# Designing a minibinder against an ACT domain

A β-strand edge offers backbone hydrogen bonds, while a helix face offers mostly side chains. This site, on an ACT domain-containing protein from Thermoplasmata, presents both, so a binder must reconcile strand geometry with close packing among nonpolar and charged groups. All structures and effects described here come from a predictive model, not from measurement, and real binding may differ.

Target sequence: MMLQPTCHLKEVAPQMNWGVVEIVPVDASMPGILASVSSIIAKAKISIRQAIVDDFRLSKEPRLFIVTEKPLPGSMISRIRQSKGVKAVISY

Starting 66-residue binder: SDEIEEFLEFFIAVARELIEELEDLDYDFVDYYYYEDDENNIVYLTFTFYNRRDGRDIDFTLRRRL

The predicted pose of the binder on its target:
């Protein structure tokens, strides 16, 4: 299977009206951050289309990259940003 | 090797958390697959879920450099 690079998804997402968020974890070795963030999105009934997660050995600043069916509301971005283990959220 | 085992242990823990959180939210775990990109020394583990709300399979892809 061929995986799309994240820069391509950032370019395509506005054309498709998808949401794209990057989450900077405080500690990328914690296994629960993806589940926690995904649960917030799913509870709001917004479909997740894809996620790409960098392990802590991949880069100096590993990130979680999540594509959603539509852009996330600002209140949800704020809630995700307040989640335990989340250092920053970048919305596109 | 030890690096591959560590990779699998971490990603199984991630998958377990994900399955537990999403099972009541209309995502059914389907399957996983493992892929090595030898040119870049990156390993991928993809978990596919079926989203019952929109009838699509979706991928959660985890990656690590060896």
């Amino acid at each position: 299977m061929m995986l799309q690079p994240t820069c391509h998804l950032k370019e395509v997402a506005p054309q498709m009206n998808w949401g794209v968020v990057e989450i900077v974890p405080v500690d990328a070795s914690m296994p629960g951050i993806l589940a926690s963030v995904s649960s917030i999105i799913a509870k709001a009934k917004i479909s997740i289309r894809q996620a790409i997660v960098d392990d802590f050995r991949l880069s100096k600043e590993p990130r979680l990259f999540i594509v959603t069916e539509k852009p996330l509301p600002g209140s949800m971005i704020s809630r995700i940003r307040q989640s335990k283990g989340v250092k920053a959220v970048i919305s596109y | 090797s030890d690096e591959i085992e560590e990779f699998l242990e971490f990603f199984i823990a991630v998958a377990r958390e994900l399955i537990e959180e999403l099972e009541d939210l209309d995502y059914d775990f389907v399957d996983y697959y493992y892929y090595e990109d030898d040119e870049n020394n990156i390993v991928y583990l993809t978990f596919t879920f079926y989203n019952r709300r929109d009838g699509r399979d979706i991928d959660f892809t985890l990656r690590r450099r060896l």

The binder's third strand pairs with the backbone of target A51, V53 and D55, and its helix lies across target P31, L34 and A35. Each variant is built on the reference, the best design so far. Residues belong to the binder unless marked as the target's.

## The pairing strand and position 61

The first variant combines F10Y, A13I, L25D and T61F. F10 covers target S29, M30, P31 and D55, A13 touches target P31, L25 rests on target S39, A42 and K43, and T61 pairs with the target strand beside target L3. With these mutations, the binder is predicted to hold the target less firmly. F61 adds target Q50 and I52, and D25 forms a salt bridge with target K43, but Y10 keeps only target P31 and I13 loses contact. Thinner helix packing may outweigh the gains.

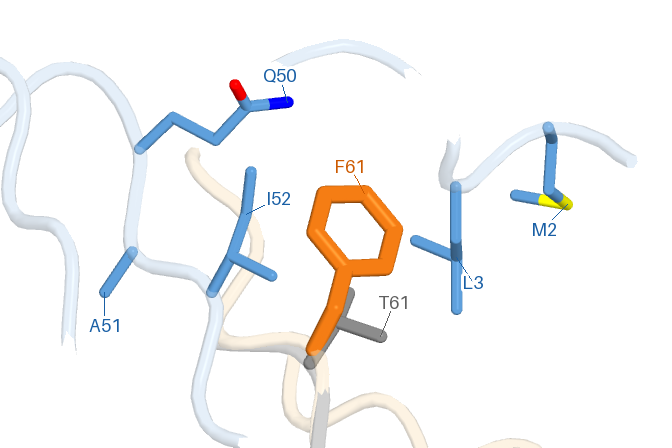
T61F beside target L3, Q50 and I52, with the old side chain gray, the new one orange and target residues blue. Each close-up shows one of several predicted models, with close polar atoms joined by dashes; only those that persist from model to model count as bonds in the text.

Next, F10I, L25E and T61I revisit three of those positions, and V14T alters a valine lying on target P31. In this variant, the predicted hold is essentially unchanged. I10 and T14 only graze the target, while I61 reaches target Q50 and I52 and E25 pairs with target K45. Gains and losses plausibly cancel.

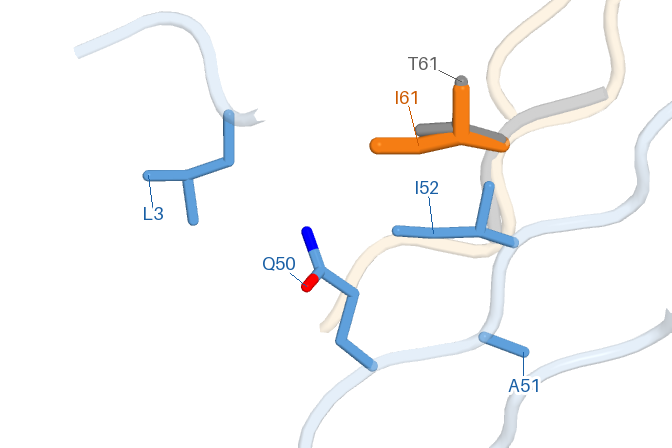
T61I with target L3, Q50, A51 and I52.

T61I now accompanies E21V and N51D. E21 lies on target A35 and hydrogen-bonds to target S39, and N51 hydrogen-bonds to target S47. Introduced together, they improve the predicted affinity, and this variant becomes the reference. V21 keeps the packing without burying any charge, D51 keeps the hydrogen bond, and I61 touches target L3, Q50 and I52. A β-branched hydrophobe suits a strand, though the credit cannot be divided.

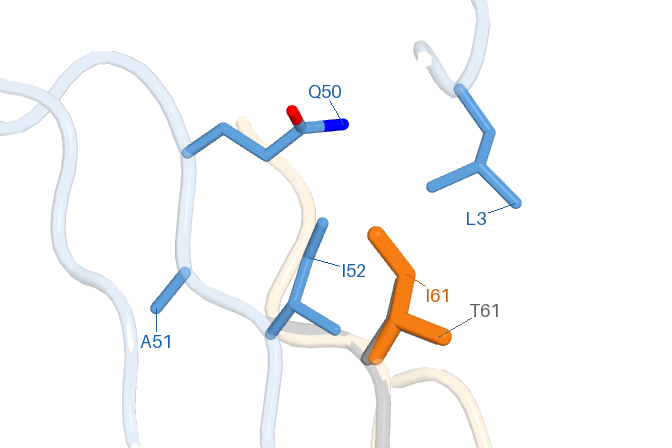
T61I among target L3, Q50 and I52.

V14L and I61Y enlarge two side chains: V14 now sits on target P31 and L34, and I61 on the patch just described. The binder is predicted to hold the target far less firmly. L14 keeps its partners, Y61 loses target Q50, and the R65 backbone bond to target D55 disappears. These modest changes hardly explain the drop, although both aromatics tried at 61 occur in weaker variants.

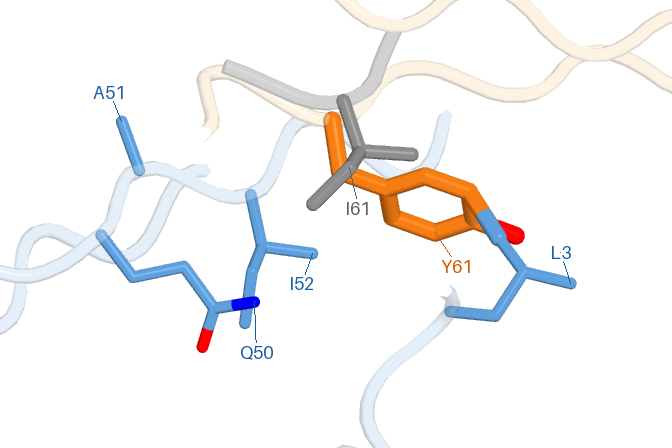
I61Y near target L3, Q50 and I52.

## The helix face and its surroundings

F10R, F11Y and I42S replace residues that touch, respectively, target S29 to P31, target V53 and D55, and target F56. The modelled hold is about the same. Y11 donates a hydrogen bond to target D55, perhaps offsetting reduced packing at R10 and the loss of contact at S42. The reference stays.

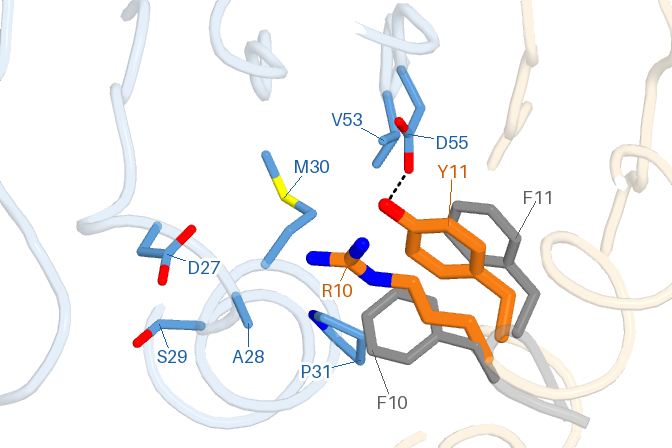
F10R and F11Y with target M30, P31, V53 and D55.

Another variant carries L18K, L22Y, D51Q and R63Y. L18 lies on target L34 and A35, L22 skims target S38 and A42, D51 bonds to target S47, and R63 joins the strand pairing and forms a salt bridge with target D54. Together they severely compromise the predicted affinity. The model finds no reliable binding arrangement, so new contacts cannot be read. A lysine facing nonpolar surface and a lost salt bridge are both plausible causes.

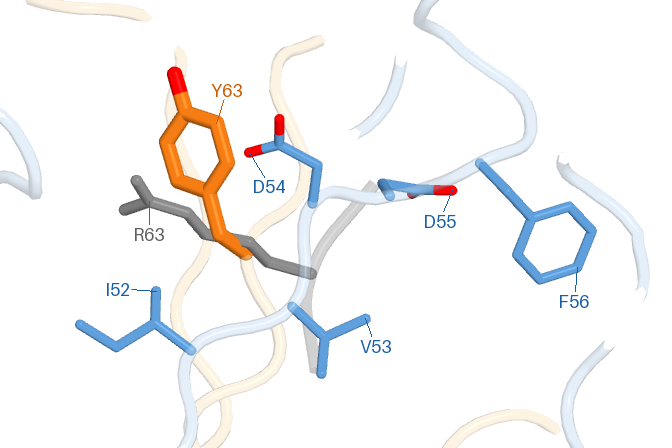
R63Y beside target I52, D54 and F56.

Consider V14I, L22A, I42Y and R65K. V14 and L22 face target L34 and S38 respectively, while I42 and R65 both touch target F56. With these, the binder is expected to hold less firmly. K65 preserves the arginine's contacts, but A22 loses touch, and I14 and Y42 make only glancing contact. The binder shifts and F10 and A13 leave target P31, suggesting a poorly seated helix.

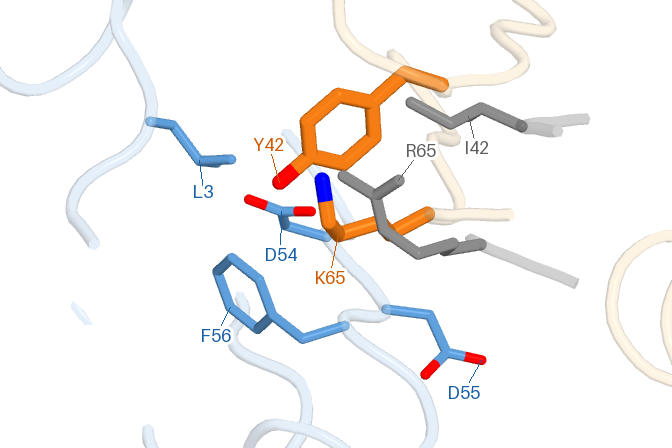
R65K and I42Y near target D54, D55 and F56.

V14Q puts an amide in place of the valine on target P31 and L34, and F47I changes a residue with no steady target contact. The predicted hold is unchanged. Q14 brushes target M30 and L34, and I47 stays clear of the interface. Position 14 apparently tolerates a polar side chain.

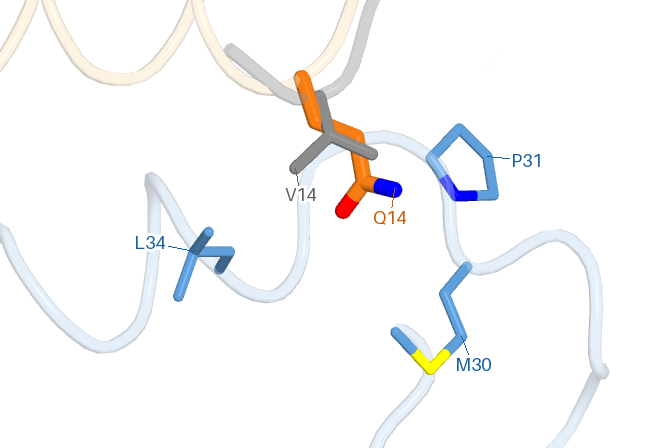
V14Q with target M30, P31 and L34.

F10R returns with E17D, replacing the ring on target S29 to P31 and a glutamate that skims target G32 and A35. The computed affinity is conserved. Both new side chains make only light contact, R10 reaching toward target D55, so the ring at 10 seems replaceable in this setting.

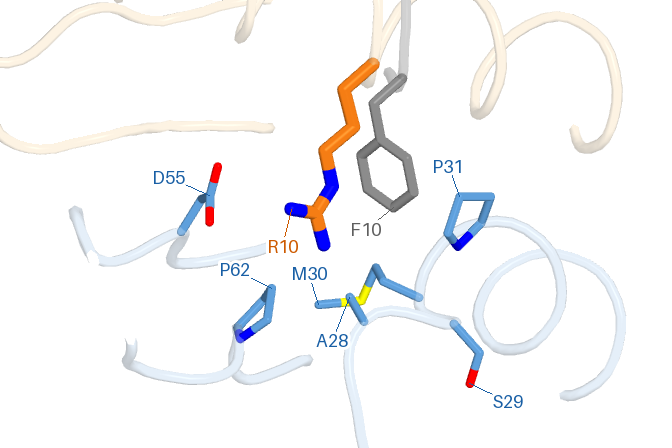
F10R near target A28, M30, D55 and P62.

A13V, L25I and L66A alter the alanine on target P31, the leucine on target S39, A42 and K43, and a terminal residue without steady contact. The binder is predicted to hold far less firmly. V13 and I25 keep their partners, yet F10, F11 and V14 each lose some packing. Added β-branching may disturb the helix, but the contacts do not account for so large a loss.

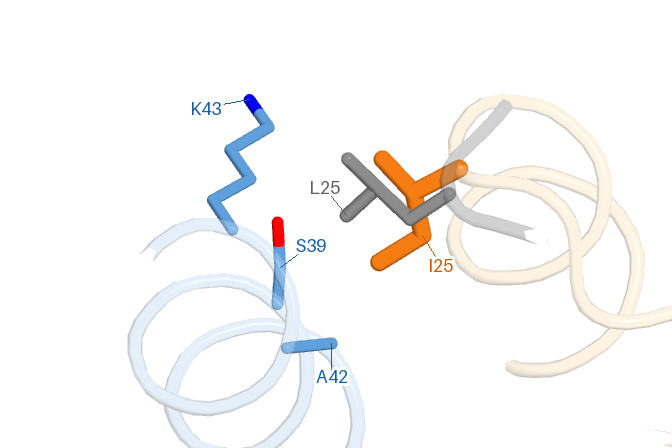
L25I against target S39, A42 and K43.

## The target's P31 loop and strand edge

F10A removes the ring from the target's P31 loop, I58E changes a residue on target I48 and R49, and L62T changes one on target V53. In this variant, the predicted hold is much weaker. No dependable complex emerges. Since other replacements at 10 are tolerated, making two nonpolar strand residues polar may be the greater problem.

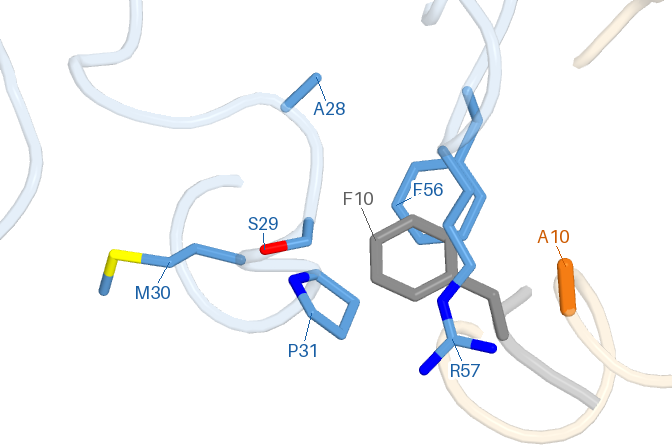
F10A beside target S29, M30 and P31.

In F11W, V21T and L25A, the original residues touch target V53 and D55, target A35 and S39, and target S39, A42 and K43, respectively. These mutations lower the predicted affinity. W11 hydrogen-bonds to target D55, but T21 loses target S39 and A25 barely reaches target A42. Reduced coverage of the target helix is a likely cost.

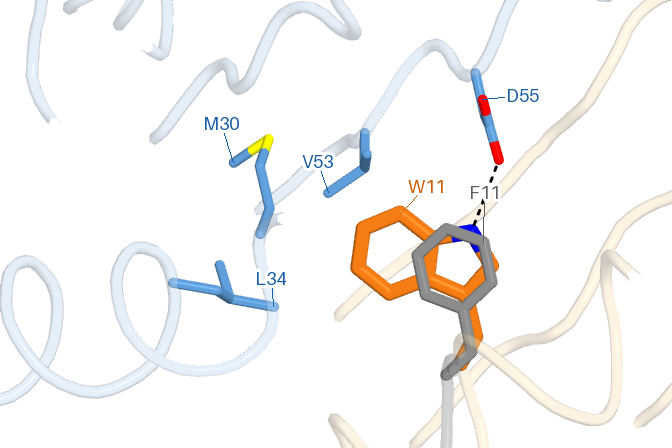
F11W with target M30, V53 and D55.

F10I and V14I alter two residues on target P31, D51N restores the original partner of target S47, and D59E lengthens a residue whose backbone pairs with target A51. The binder is expected to hold far less firmly. N51 and E59 keep their hydrogen bonds, but I10 loses contact and I14 loses target L34. Every leucine or isoleucine tried at 14 accompanies a loss, which hints that bulkier hydrophobes fit poorly there.

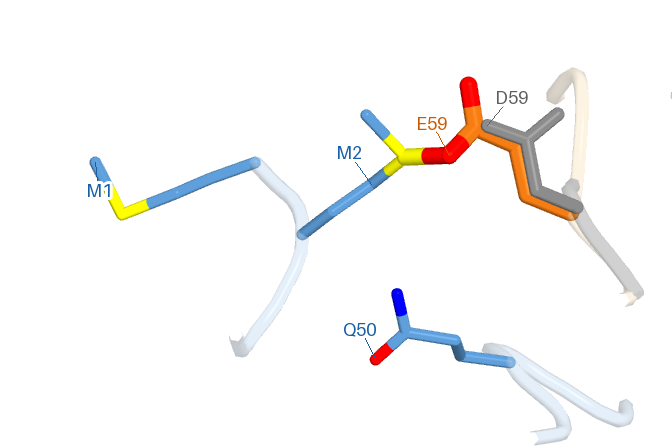
D59E near target M1, M2 and Q50.

F10L and E17L change the ring on target P31 and the glutamate near target G32, while R56D reverses a positive charge close to target R49. The modelled hold is much weaker. All three new residues touch the target only lightly, and D56 forms no salt bridge. Removing an apparent repulsion is evidently not enough here, and the cause of the drop is unclear.

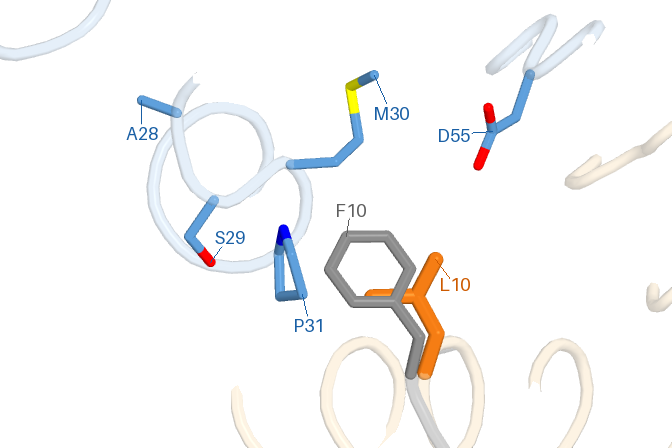
F10L near target M30, P31 and D55.

E6Y changes a residue with no steady contact in the reference, and F11Y adds a hydroxyl to the ring on target V53 and D55. The pair improves the predicted affinity and becomes the reference. Y6 stays off the target, whereas Y11 keeps its packing and hydrogen-bonds to target D55. That bond is the likeliest reason, although its earlier appearance alongside F10R and I42S brought no net gain.

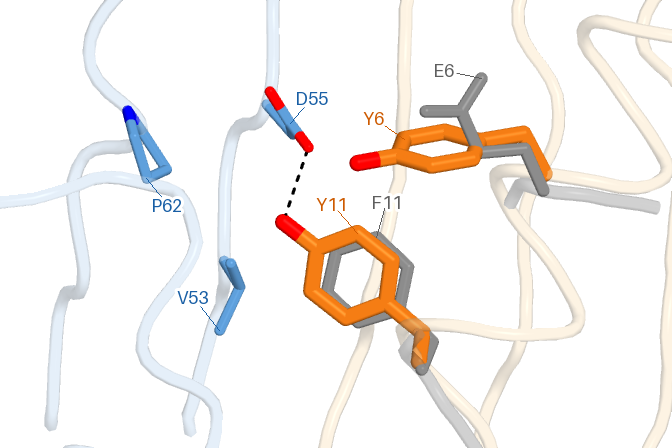
F11Y and E6Y with target V53, D55 and P62.

## Around target L34 and I48

E3Q, Y11H, L22F and F60L alter, in turn, a salt bridge to target R57, the bond to target D55, a light contact with target S38 and A42, and a ring on target L34, I48 and A51. With these, the binder is predicted to hold far less firmly. The model cannot place it with confidence. F60 spans the target's helix and strand, so shrinking it may leave a cavity.

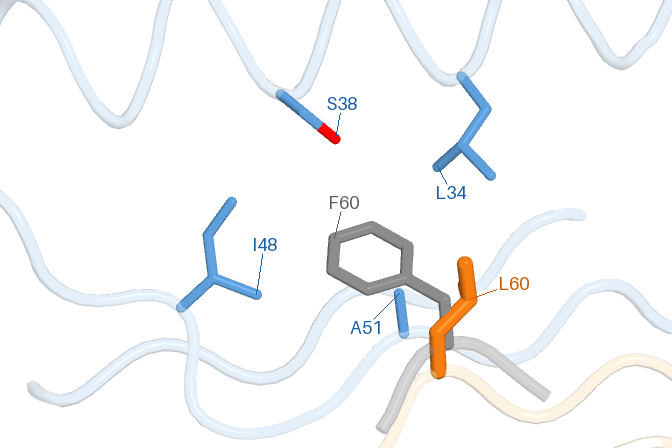
F60L among target L34, S38, I48 and A51.

E20D, F47I and T48I change residues without steady target contact, and I58V trims the side chain on target I48 and R49. The predicted hold is stronger, making this variant the reference. V58 keeps both partners and the other three remain off the interface. L22 settles on target S38 and R53 gains a salt bridge to target E69, so the benefit may come indirectly, through the binder's own packing.

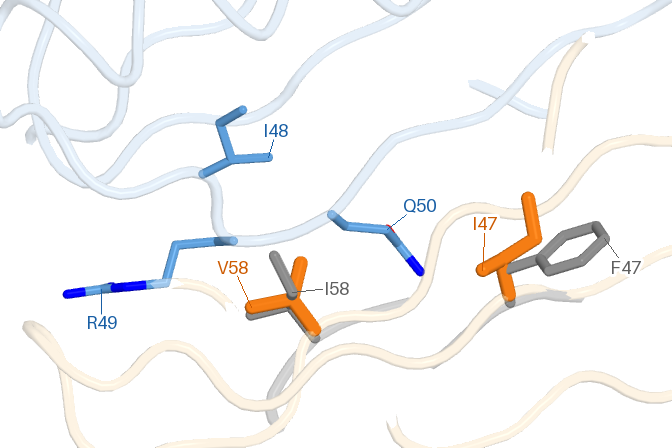
I58V and F47I with target I48, R49 and Q50.

Y11W, L18V, R53Y and F60Q change the tyrosine bonded to target D55, the leucine on target L34 and A35, the arginine engaging target K45, S47 and E69, and the ring on target L34, I48 and A51. They sharply compromise the predicted affinity. No trustworthy complex results. Both L18 and F60 cover target L34, and losing that nonpolar cover is a reasonable, though not isolated, explanation.

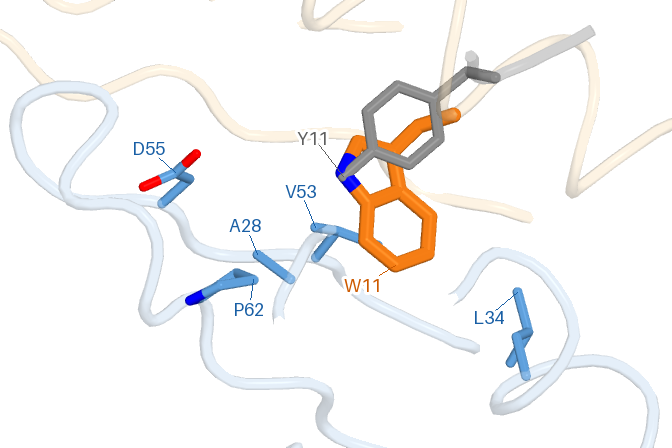
Y11W near target L34, V53 and D55.

## The assembled interface

The best design carries E6Y, F11Y, E20D, E21V, F47I, T48I, N51D, I58V and T61I. It is predicted to bind far better than the start, with a confidently modelled interface.

Its sequence: SDEIEYFLEFYIAVARELIDVLEDLDYDFVDYYYYEDDENNIVYLTIIFYDRRDGRDVDFILRRRL

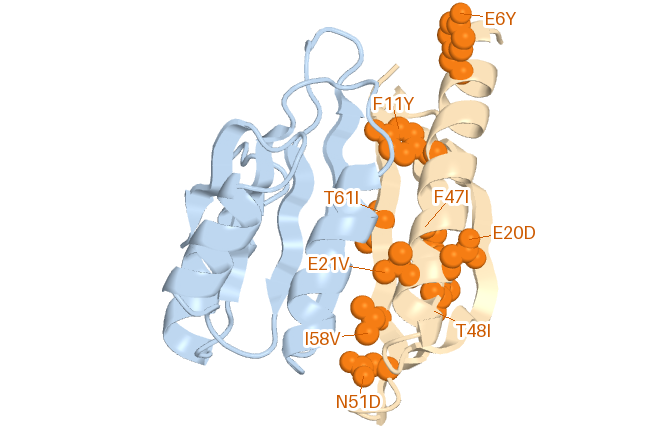
The final complex, with the target pale blue, the binder pale orange and side chains that differ from the start as orange spheres.

## What this target wants

The predictions favor a strand that pairs with target A51, V53 and D55 and carries nonpolar side chains: valine at 58, phenylalanine at 60, isoleucine at 61 and leucine at 62. They favor L18 over target L34 and A35, with V21 and L25 covering the target helix. Polar partners complete the interface: Y11 for target D55, D51 for target S47, R53 for target E69 and R63 for target D54.

Positions 10 and 14 accept some polar replacements, though phenylalanine and valine remain in the best design. The predictions argue against aromatics at 61, leucine or isoleucine at 14, tryptophan at 11, and polar or smaller residues at 18 and 60. Because these mutations always came in groups, each preference is an inference.